Interviewer: The target is a DUF507 family protein from a Candidatus Lokiarchaeota archaeon.

Target sequence: MVNFENIRSELEGNNEWKRSLAISKVDKAINEDKKIEEEIFDLFPDLLFDLSDGVDEFNVKGVIIKYLNNQDDENIKREVYEKLETRMEAWKEKEQKENIERKRKLIRDIKRLTSPL

Starting antibody Fv: VH: DVQLQESGPSLVKPSQTLSLTCSVTGDSITKFYWSWIRKFPGNRLEYMGFVRNDGRPYYNPSLKSRISITRDTSKNQYYLDLNSVTTEDTATYYCANVRGRYWGQGTLVTVSA VL: DIVLTQSPATLSVTPGNSVSLSCRASQSVEQRLHWYQQKSHESPRLLIKYATNRASGIPSRFSGSGSGTDFTLSINSVETEDFGMYFCQQDMTYHKTFGGGTKLEIK

Here is the predicted structure of the unmutated complex.
């Protein structure tokens, strides 16, 4: 089990460099088939809307996809999709059309690559 | 842990309906998507279809007119009905979750006069 | 339909040697390609999910690689319990399909 107290504080903090590193640590842990605490994962849907860096956005997308594809309980995916849509509706109110389209693609990719459609 | 067990007839006559049950223990079937997969003589596998955790099914197009996959959440079971069988439907039938982590042990069904 | 072509159909190997099994998709499945093992009289066993991720409890001698249309399952230092059938399976679409399989047998 990865030391999640340190990672949680870095993900919740305002230091973008530490946050990017924490995202990468979680990504590495999932790639190594290590369990990620639900408390840590729950920060990631919100992070998708708190980031301005396209590299960090793609890394967060990747973590969400990998985490959901490791879950046996399909209801967890539905809850994440609903959270992403709720955040998207709130976030887009003051955004430019180009940014809205980019973020929708990220959400569409998450759904397409995690659904057993 | 989650365990699956197929049950039903081992011999079915041509033109009849093949009906199988998958009994699930260890967790609720509402948490997963559930599939039926069959293995023909000669080691060819066919994905027959699945049912979502909300009860909606999807069927392999080659079987679409003959197949039904349903469930009963109160019994924690899901079912395969395959109509109008022929000898070409002789196979070992497996139930499994869609992600492929949990499998039944399989049941051989022979279609013969 | 997405057709998965596995090669070779049969692979004979002496225990201790390493092998690679191929799966080619008729169109891109990105990384939605999974590998199963099936021994005689057993149910299929998930080995590799999403092209590269070992399933829980699978020994590290099994590894997967590839994306798009060309995929490989590698077994380093084959053990006697590894003989049997190996199948690839895609779920890029609702119409999920399996490859024709590779039989791994003792030389």
């Amino acid at each position: 089990m990865v030391n999640f107290e340190n990672i949680r504080s870095e993900l919740e903090g305002n230091n973008e460099w530490k946050r990017s590193l924490a995202i990468s640590k979680v990504d590495k842990a999932i790639n190594e088939d290590k369990k990620i605490e639900e408390e840590i994962f729950d920060l990631f849907p919100d992070l998708l809307f708190d980031l301005s860096d396209g590299v960090d956005e793609f890394n967060v997308k990747g973590v969400i996809i990998k985490y959901l594809n490791n879950q046996d309980d399909e209801n967890i995916k539905r809850e994440v999709y609903e959270k992403l849509e709720t955040r998207m509706e709130a976030w887009k109110e003051k955004e430019q059309k180009e940014n809205i389209e980019r973020k929708r693609k990220l959400i569409r990719d998450i759904k397409r690559l995690t659904s057993p459609l | 842990d989650v365990q699956l067990q197929e049950s039903g007839p081992s011999l079915v006559k041509p033109s009849q309906t093949l009906s199988l049950t998958c009994s699930v223990t260890g967790d609720s079937i509402t948490k997963f998507y559930w599939s039926w997969i069959r293995k023909f003589p000669g080691n060819r596998l066919e994905y027959m279809g699945f049912v979502r955790n909300d009860g909606r099914p999807y069927y392999n197009p080659s079987l679409k007119s003959r197949i039904s996959i349903t469930r009963d959440t109160s019994k924690n079971q899901y079912y395969l009905d395959l109509n109008s069988v022929t000898t070409e439907d002789t196979a070992t039938y497996y139930c499994a979750n869609v992600r492929g982590r949990y499998w039944g042990q399989g049941t051989l069904v022979t279609v013969s006069a | 339909d997405i057709v998965l072509t596995q090669s070779p159909a049969t692979l004979s190997v002496t225990p201790g040697n390493s092998v690679s099994l191929s799966c080619r998709a008729s169109q891109s499945v990105e990384q939605r390609l999974h590998w199963y093992q099936q021994k005689s009289h057993e149910s299929p066993r998930l080995l590799i999910k999403y092209a590269t991720n070992r399933a829980s409890g699978i020994p590290s001698r099994f590894s997967g690689s590839g994306s798009g249309t060309d995929f490989t399952l590698s077994i380093n230092s084959v053990e006697t319990e590894d003989f049997g059938m190996y199948f690839c399976q895609q779920d890029m679409t609702y119409h999920k399909t399996f490859g024709g399989g590779t039989k791994l047998e003792i030389k």

Designer: Every structure and binding effect here is computed, not measured.

Interviewer: Numbering each chain sequentially, with H: and L: for the antibody's heavy and light chains and no prefix for the target, what do H:R99N, L:R32V and L:M92Q do?

Designer: Together they are predicted to be deleterious. They replace two arginines and a methionine in the binding loops with uncharged residues. Neither this design nor the start docks reliably, so contacts cannot explain the difference. The start remains the running best.

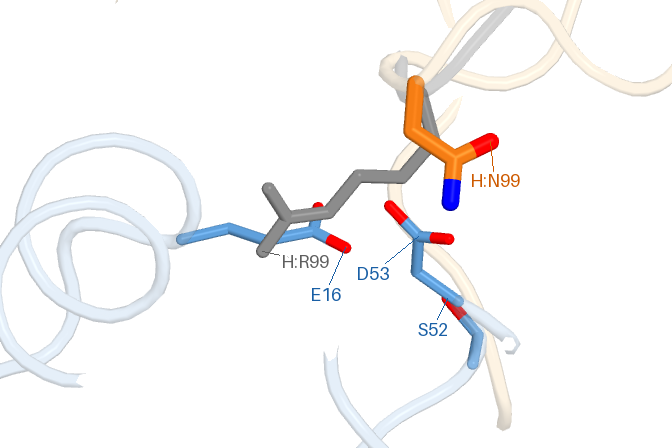
H:R99N near E16, S52 and D53, with the old binder laid onto the new pose, the old side chain gray, the new one orange and target residues blue. The close-ups each come from a single predicted structure, whose polar contacts are dashed; a bond that most other predictions lack is treated as absent in the text.

Interviewer: What about H:F32W with H:R99Q?

Designer: Predicted affinity is lower. A larger ring in CDR-H1 and a neutral amide in CDR-H3 still give no trustworthy complex to interpret.

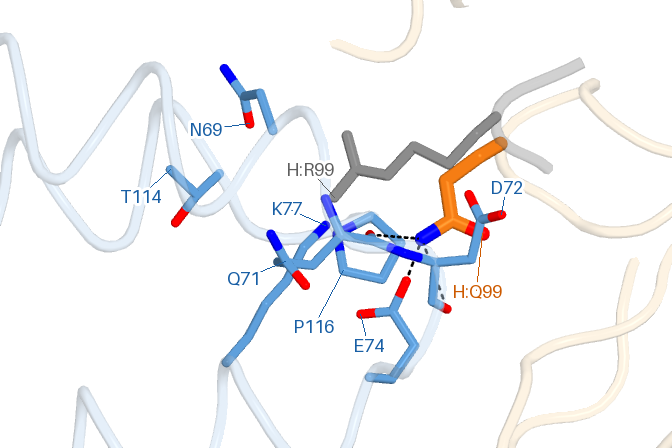
H:R99Q with N69, D72, E74, K77 and P116.

Interviewer: And H:R99D, L:Y50F and L:M92E?

Designer: These are predicted to be strongly beneficial, and the antibody now takes a defined position. L:E92, in CDR-L3, forms a salt bridge with R112. L:F50, in CDR-L2, rests against N69, L113 and T114, while H:D99 only grazes E74 and K77. Added negative charge plausibly suits the basic residues here, though no substitution can be credited alone. All three enter the running best.

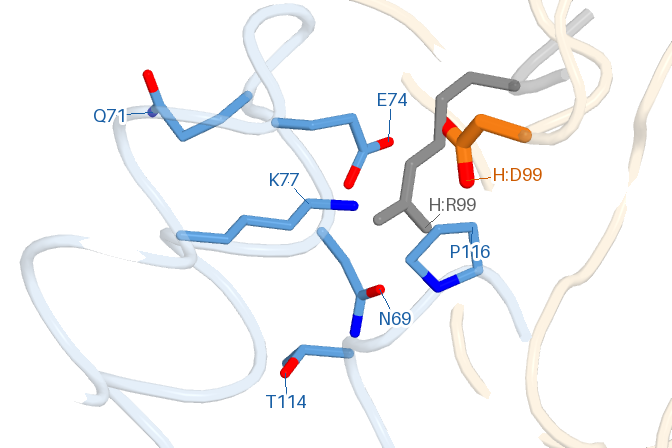
H:R99D with N69, E74, K77 and P116.

Interviewer: How does L:R32Y with L:D91L fare?

Designer: Predicted affinity is far lower, and the binding mode becomes uncertain. L:R32, in CDR-L1, hydrogen-bonds to the backbone of R112, S115 and L117 in the running best, whereas L:D91 just brushes P116 and L117. Arginine can donate to several carbonyls at a helix end, which tyrosine cannot, so that is the likelier loss.

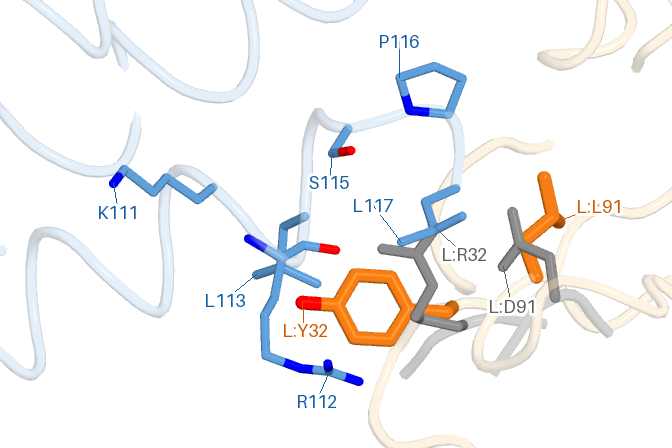
L:R32Y and L:D91L laid onto the earlier pose, beside R112, S115, P116 and L117.

Interviewer: What happens with H:Y33K and L:F50Y?

Designer: The pair is predicted to be very harmful, leaving no dependable placement. H:Y33, in CDR-H1, lies against E74 and P116. Lysine might complement the glutamate, but it lacks a flat ring to cover the proline. This design cannot separate that change from the hydroxyl restored at L:50.

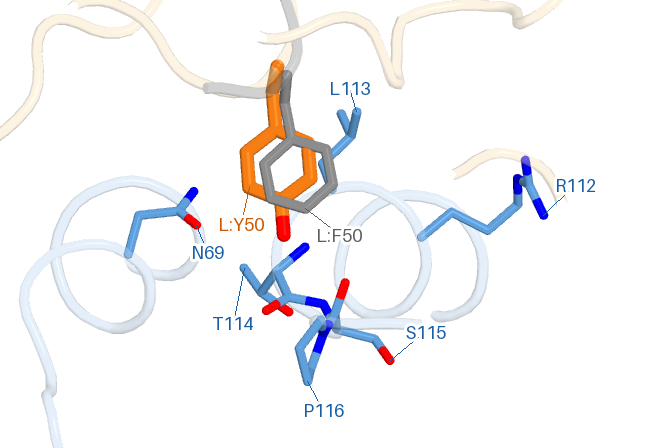
L:F50Y laid onto the earlier pose, beside N69, L113, T114 and S115.

Interviewer: Suppose L:F50Y comes with L:D91N and L:K96V.

Designer: That is predicted to be neutral, and the running best stands. L:Y50 trades packing against N69 for a hydrogen bond to the S115 backbone. In CDR-L3, two marginal positions engage: L:N91 bonds to the P116 backbone, and both it and L:V96 touch L117, although L:R32 stops packing there. Tyrosine seems tolerable at L:50, which points to H:Y33K as the previous design's problem.

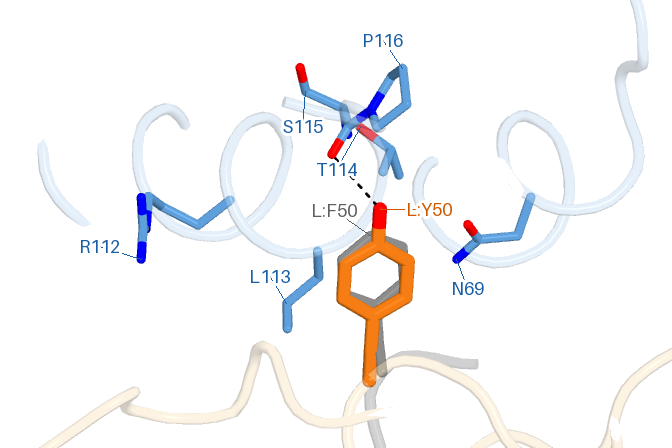
L:F50Y with N69, L113, T114 and S115.

Interviewer: What do H:R101H and L:R32L do?

Designer: They are predicted to be highly deleterious, with no reliable docking. In the running best, H:R101 of CDR-H3 forms a salt bridge with D72 and bonds to the N69 backbone. Histidine is shorter and mostly uncharged, and leucine's side chain cannot make the hydrogen bonds of L:R32. Either loss could be responsible.

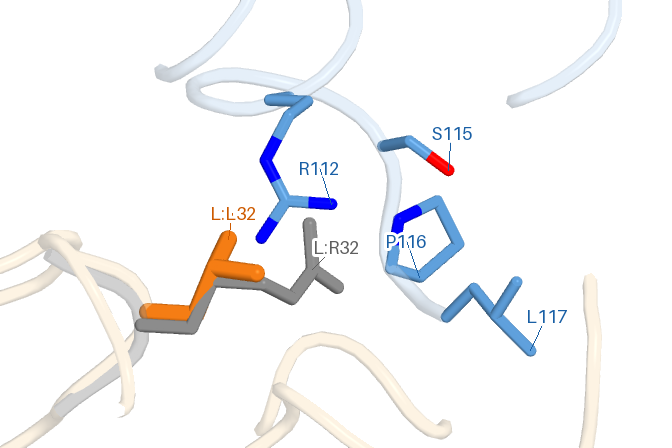
L:R32L laid onto the earlier pose, beside R112, S115, P116 and L117.

Interviewer: And H:F32M with L:S56F?

Designer: Predicted affinity is higher, and both join the running best. Methionine keeps the phenylalanine's contact with D72. In CDR-L2, L:F56 reaches D33, where serine has no lasting contact, so a wider interface may be the gain. Elsewhere, H:D99 gains a salt bridge with K77 but sits near the like-charged E74, H:D27 approaches D72, and H:N53 loses its bond to N75.

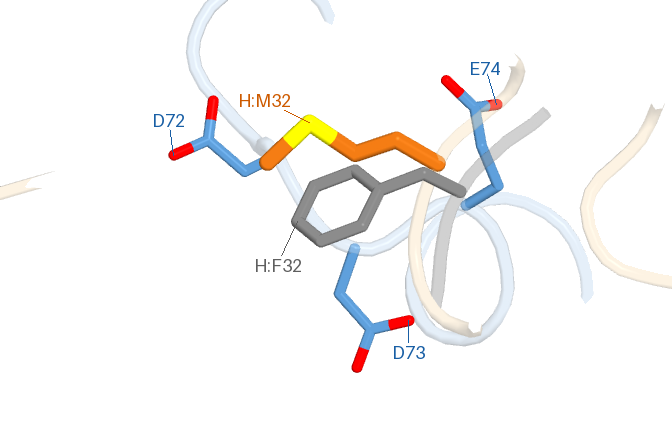
H:F32M with D72, D73 and E74.

Interviewer: How about H:K31R and L:F50W?

Designer: They are predicted to be harmful, which the contacts do not readily explain. H:R31 keeps the lysine's contacts and adds a salt bridge with D73, while L:W50 adds hydrogen bonds to N69 and the L113 backbone. The bulkier ring may disturb its neighbours, since L:N53 loses its bond to K66 and H:R101 its packing against N70.

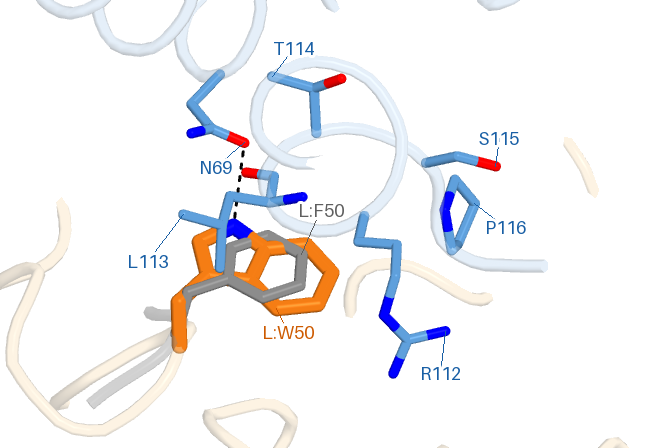
L:F50W with N69, L113, T114 and S115.

Interviewer: What comes of L:R32S with L:F56W?

Designer: Much lower predicted affinity, and no settled complex. Serine is probably too short to reach the R112 and S115 backbone as arginine does, though the larger ring at L:56, beside D33, could also contribute.

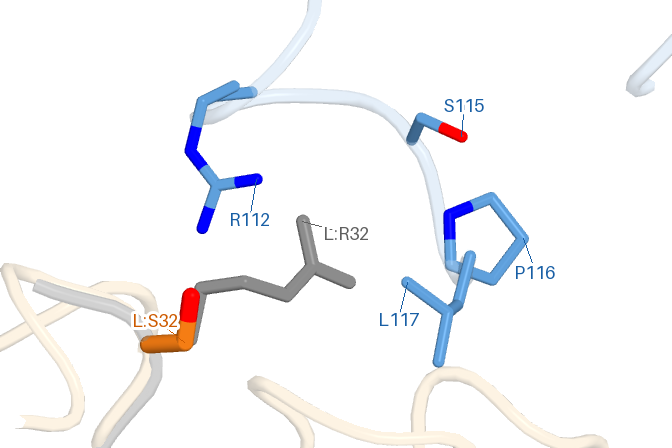
L:R32S laid onto the earlier pose, beside R112, S115, P116 and L117.

Interviewer: And H:V98W with L:R54K?

Designer: This design is predicted to be deleterious. In CDR-H3, tryptophan turns a glancing touch on P116 into packing. In CDR-L2, L:K54 keeps the backbone bond to K66 and adds a salt bridge with D33. However, the salt bridges from H:D99 to K77 and L:E30 to R108 disappear, so the local gains may cost fit elsewhere.

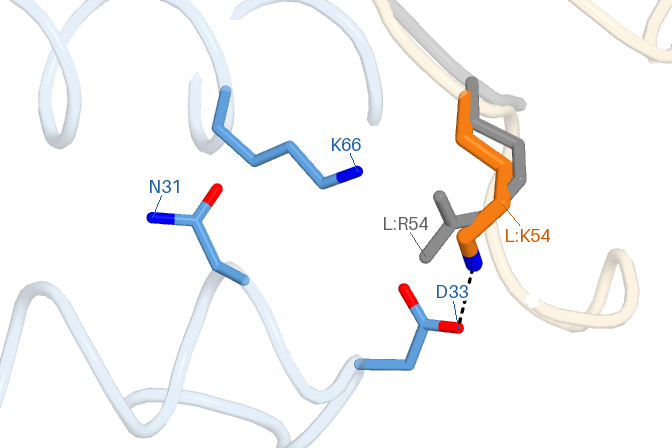
L:R54K with N31, D33 and K66.

Interviewer: What do L:F50R and L:Y94W give?

Designer: They are predicted to be very harmful. L:R50 hydrogen-bonds to N69 and the backbone of L113 and S115, but it puts a charge where a ring packs, which may carry a desolvation cost. In CDR-L3, L:W94 loses the tyrosine's contact with L117. L:E30 also lets go of R108, and L:Q31 of L113.

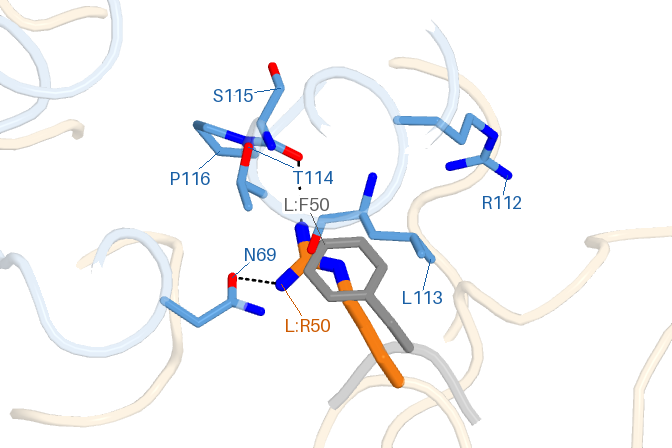
L:F50R with N69, L113, T114 and S115.

Interviewer: How do H:T30I and L:T93S compare?

Designer: They are predicted to be harmless, but are not carried forward. Both positions are peripheral: isoleucine gives up a faint contact with N75, and serine skims L117 as threonine does. The salt bridge from L:E30 to R108 goes here too, so its loss alone probably does not explain the previous two outcomes.

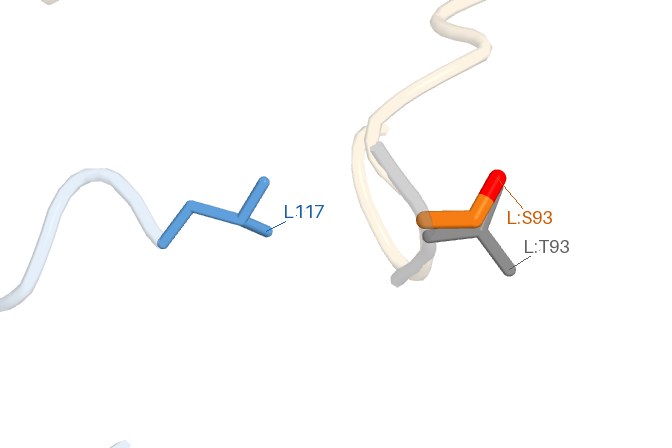
L:T93S with L117.

Interviewer: What about H:R52W with L:Y94H?

Designer: The pair is predicted to be helpful and passes into the running best. In CDR-H2, an arginine with no stable contact becomes a tryptophan lying against L117, while L:H94 touches that leucine more lightly than tyrosine does. H:Y33 now reaches L117 too, H:N53 regains N75, and H:R101 bonds to the N70 backbone. Better burial of the leucine is a reasonable explanation.

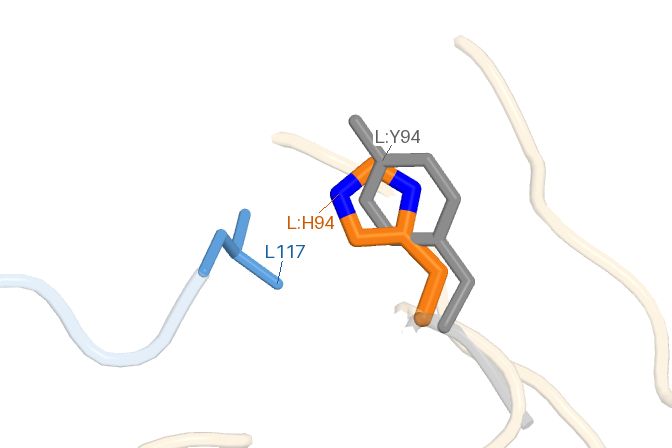
L:Y94H with L117.

Interviewer: And H:F50L, H:W52F and L:Q31H?

Designer: Predicted affinity is about unchanged, so none is kept. H:L50 loses contact with L117, but H:F52 still covers it. L:H31 meets L113 as glutamine does, and L:N53 picks up N69. The surroundings of L117 appear to allow some variation.

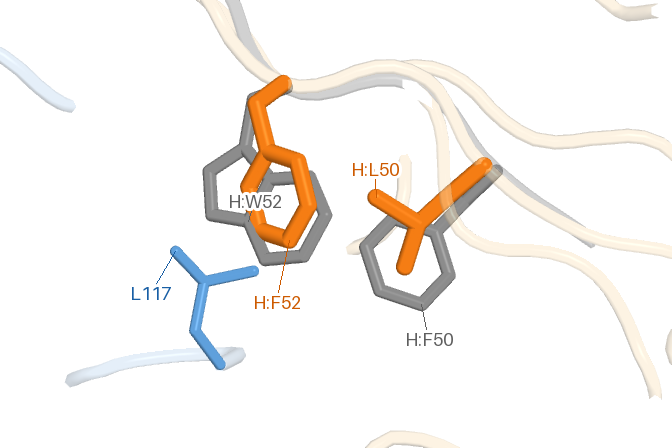
H:W52F and H:F50L with L117.

Interviewer: What is the effect of H:W52Y, H:R101Y and L:R32W?

Designer: Predicted affinity is far lower, and the antibody cannot be placed with confidence. Aromatic rings cannot reproduce the salt bridge from H:R101 to D72, or the spread of bonds from L:R32 to the backbone of R112, S115 and P116. Those losses probably matter more than the smaller ring beside L117.

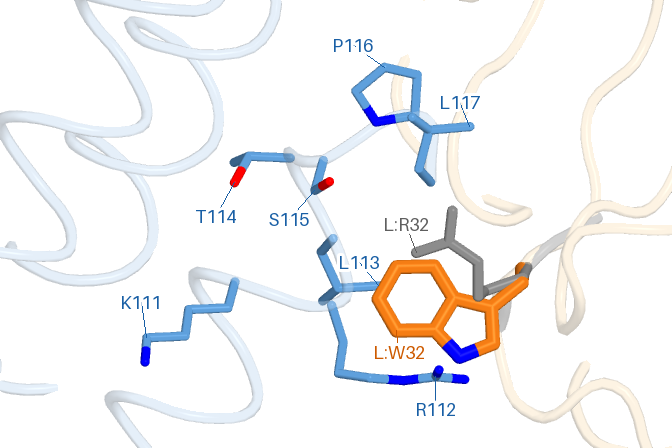
L:R32W laid onto the earlier pose, beside R112, S115, P116 and L117.

Interviewer: How about L:E30T with L:K49H?

Designer: They are predicted to be neutral, and the running best stays. In CDR-L1, threonine exchanges salt bridges with R108 and R112 for a hydrogen bond and packing with R112. At framework position L:49, histidine still touches N69 and loses the hydrogen bonds there, but it also removes a positive charge near K77. These effects may cancel.

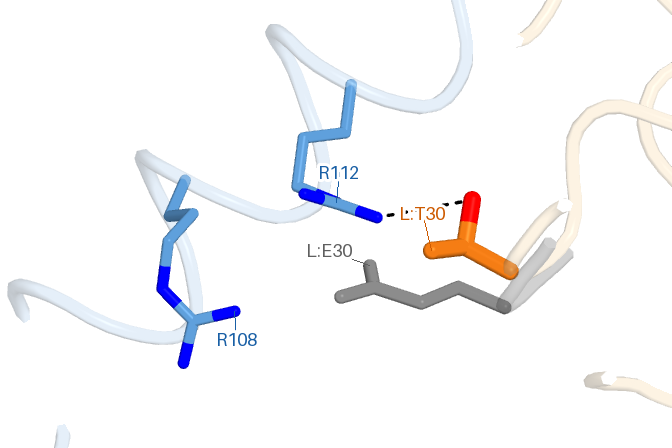
L:E30T with R108 and R112.

Interviewer: And L:F50Y with L:N53Y?

Designer: This pair is predicted to be beneficial, giving a new running best. L:Y50 keeps the packing against N69, L113 and T114 and adds a bond to the S115 backbone. Nearby in CDR-L2, L:Y53 swaps a hydrogen bond to K66 for packing across I65, K66 and L113. The extra buried surface may outweigh the hydrogen bonds lost from L:K49 to the N69 side chain and from L:R54 to K66, though neither tyrosine is tested alone.

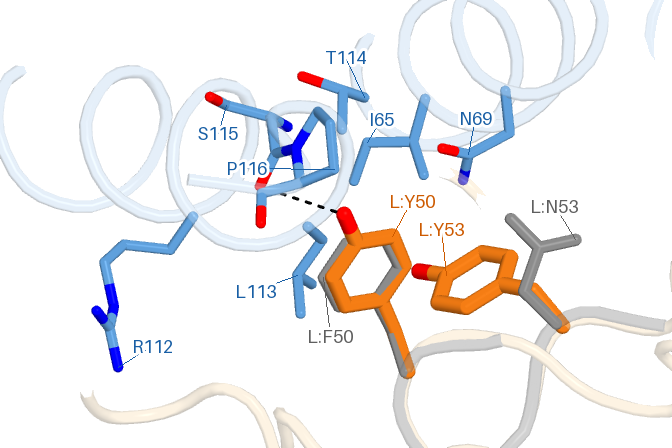
L:F50Y and L:N53Y with I65, N69, L113, T114 and S115.

Interviewer: Which design is best overall?

Designer: That one, with a confidently modelled interface and far higher predicted affinity than the start. It carries H:F32M, H:R52W, H:R99D, L:N53Y, L:S56F, L:M92E and L:Y94H, while L:50 is back to its original tyrosine.

Its sequence: VH: DVQLQESGPSLVKPSQTLSLTCSVTGDSITKMYWSWIRKFPGNRLEYMGFVWNDGRPYYNPSLKSRISITRDTSKNQYYLDLNSVTTEDTATYYCANVDGRYWGQGTLVTVSA VL: DIVLTQSPATLSVTPGNSVSLSCRASQSVEQRLHWYQQKSHESPRLLIKYATYRAFGIPSRFSGSGSGTDFTLSINSVETEDFGMYFCQQDETHHKTFGGGTKLEIK

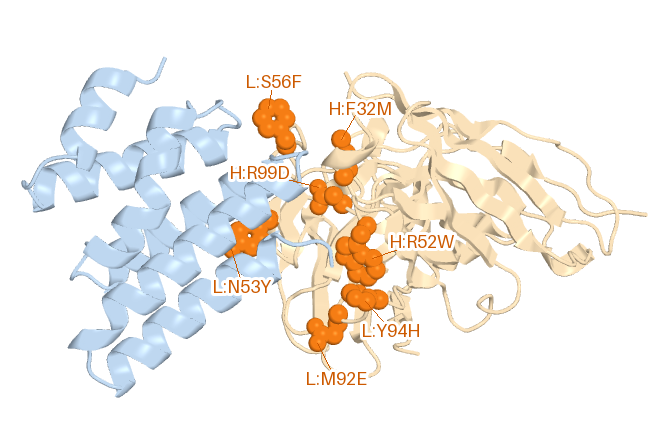
The whole final complex, with the target pale blue, the binder pale orange and side chains that differ from the start as orange spheres.

Interviewer: So what does this target want from a binder?

Designer: The predictions favor arginine at L:32, bonding to the backbone of R112, S115 and P116 despite the nearby positive charge, and at H:101, pairing with D72. They favor an acid at L:92 facing R112, while the one at L:30 seems replaceable.

They also favor aromatic rings over the nonpolar patches: H:Y33 and H:W52 around P116 and L117, phenylalanine or tyrosine at L:50 against L113 and T114, and L:Y53 over I65 and L113. L:F56 extends the interface to D33.

Because the substitutions come in groups, individual roles remain inferences. Still, the predictions argue against replacing either key arginine, putting a positive charge at H:33 or L:50, or fitting tryptophan at L:50 or H:98, where extra local contacts come with lower predicted affinity.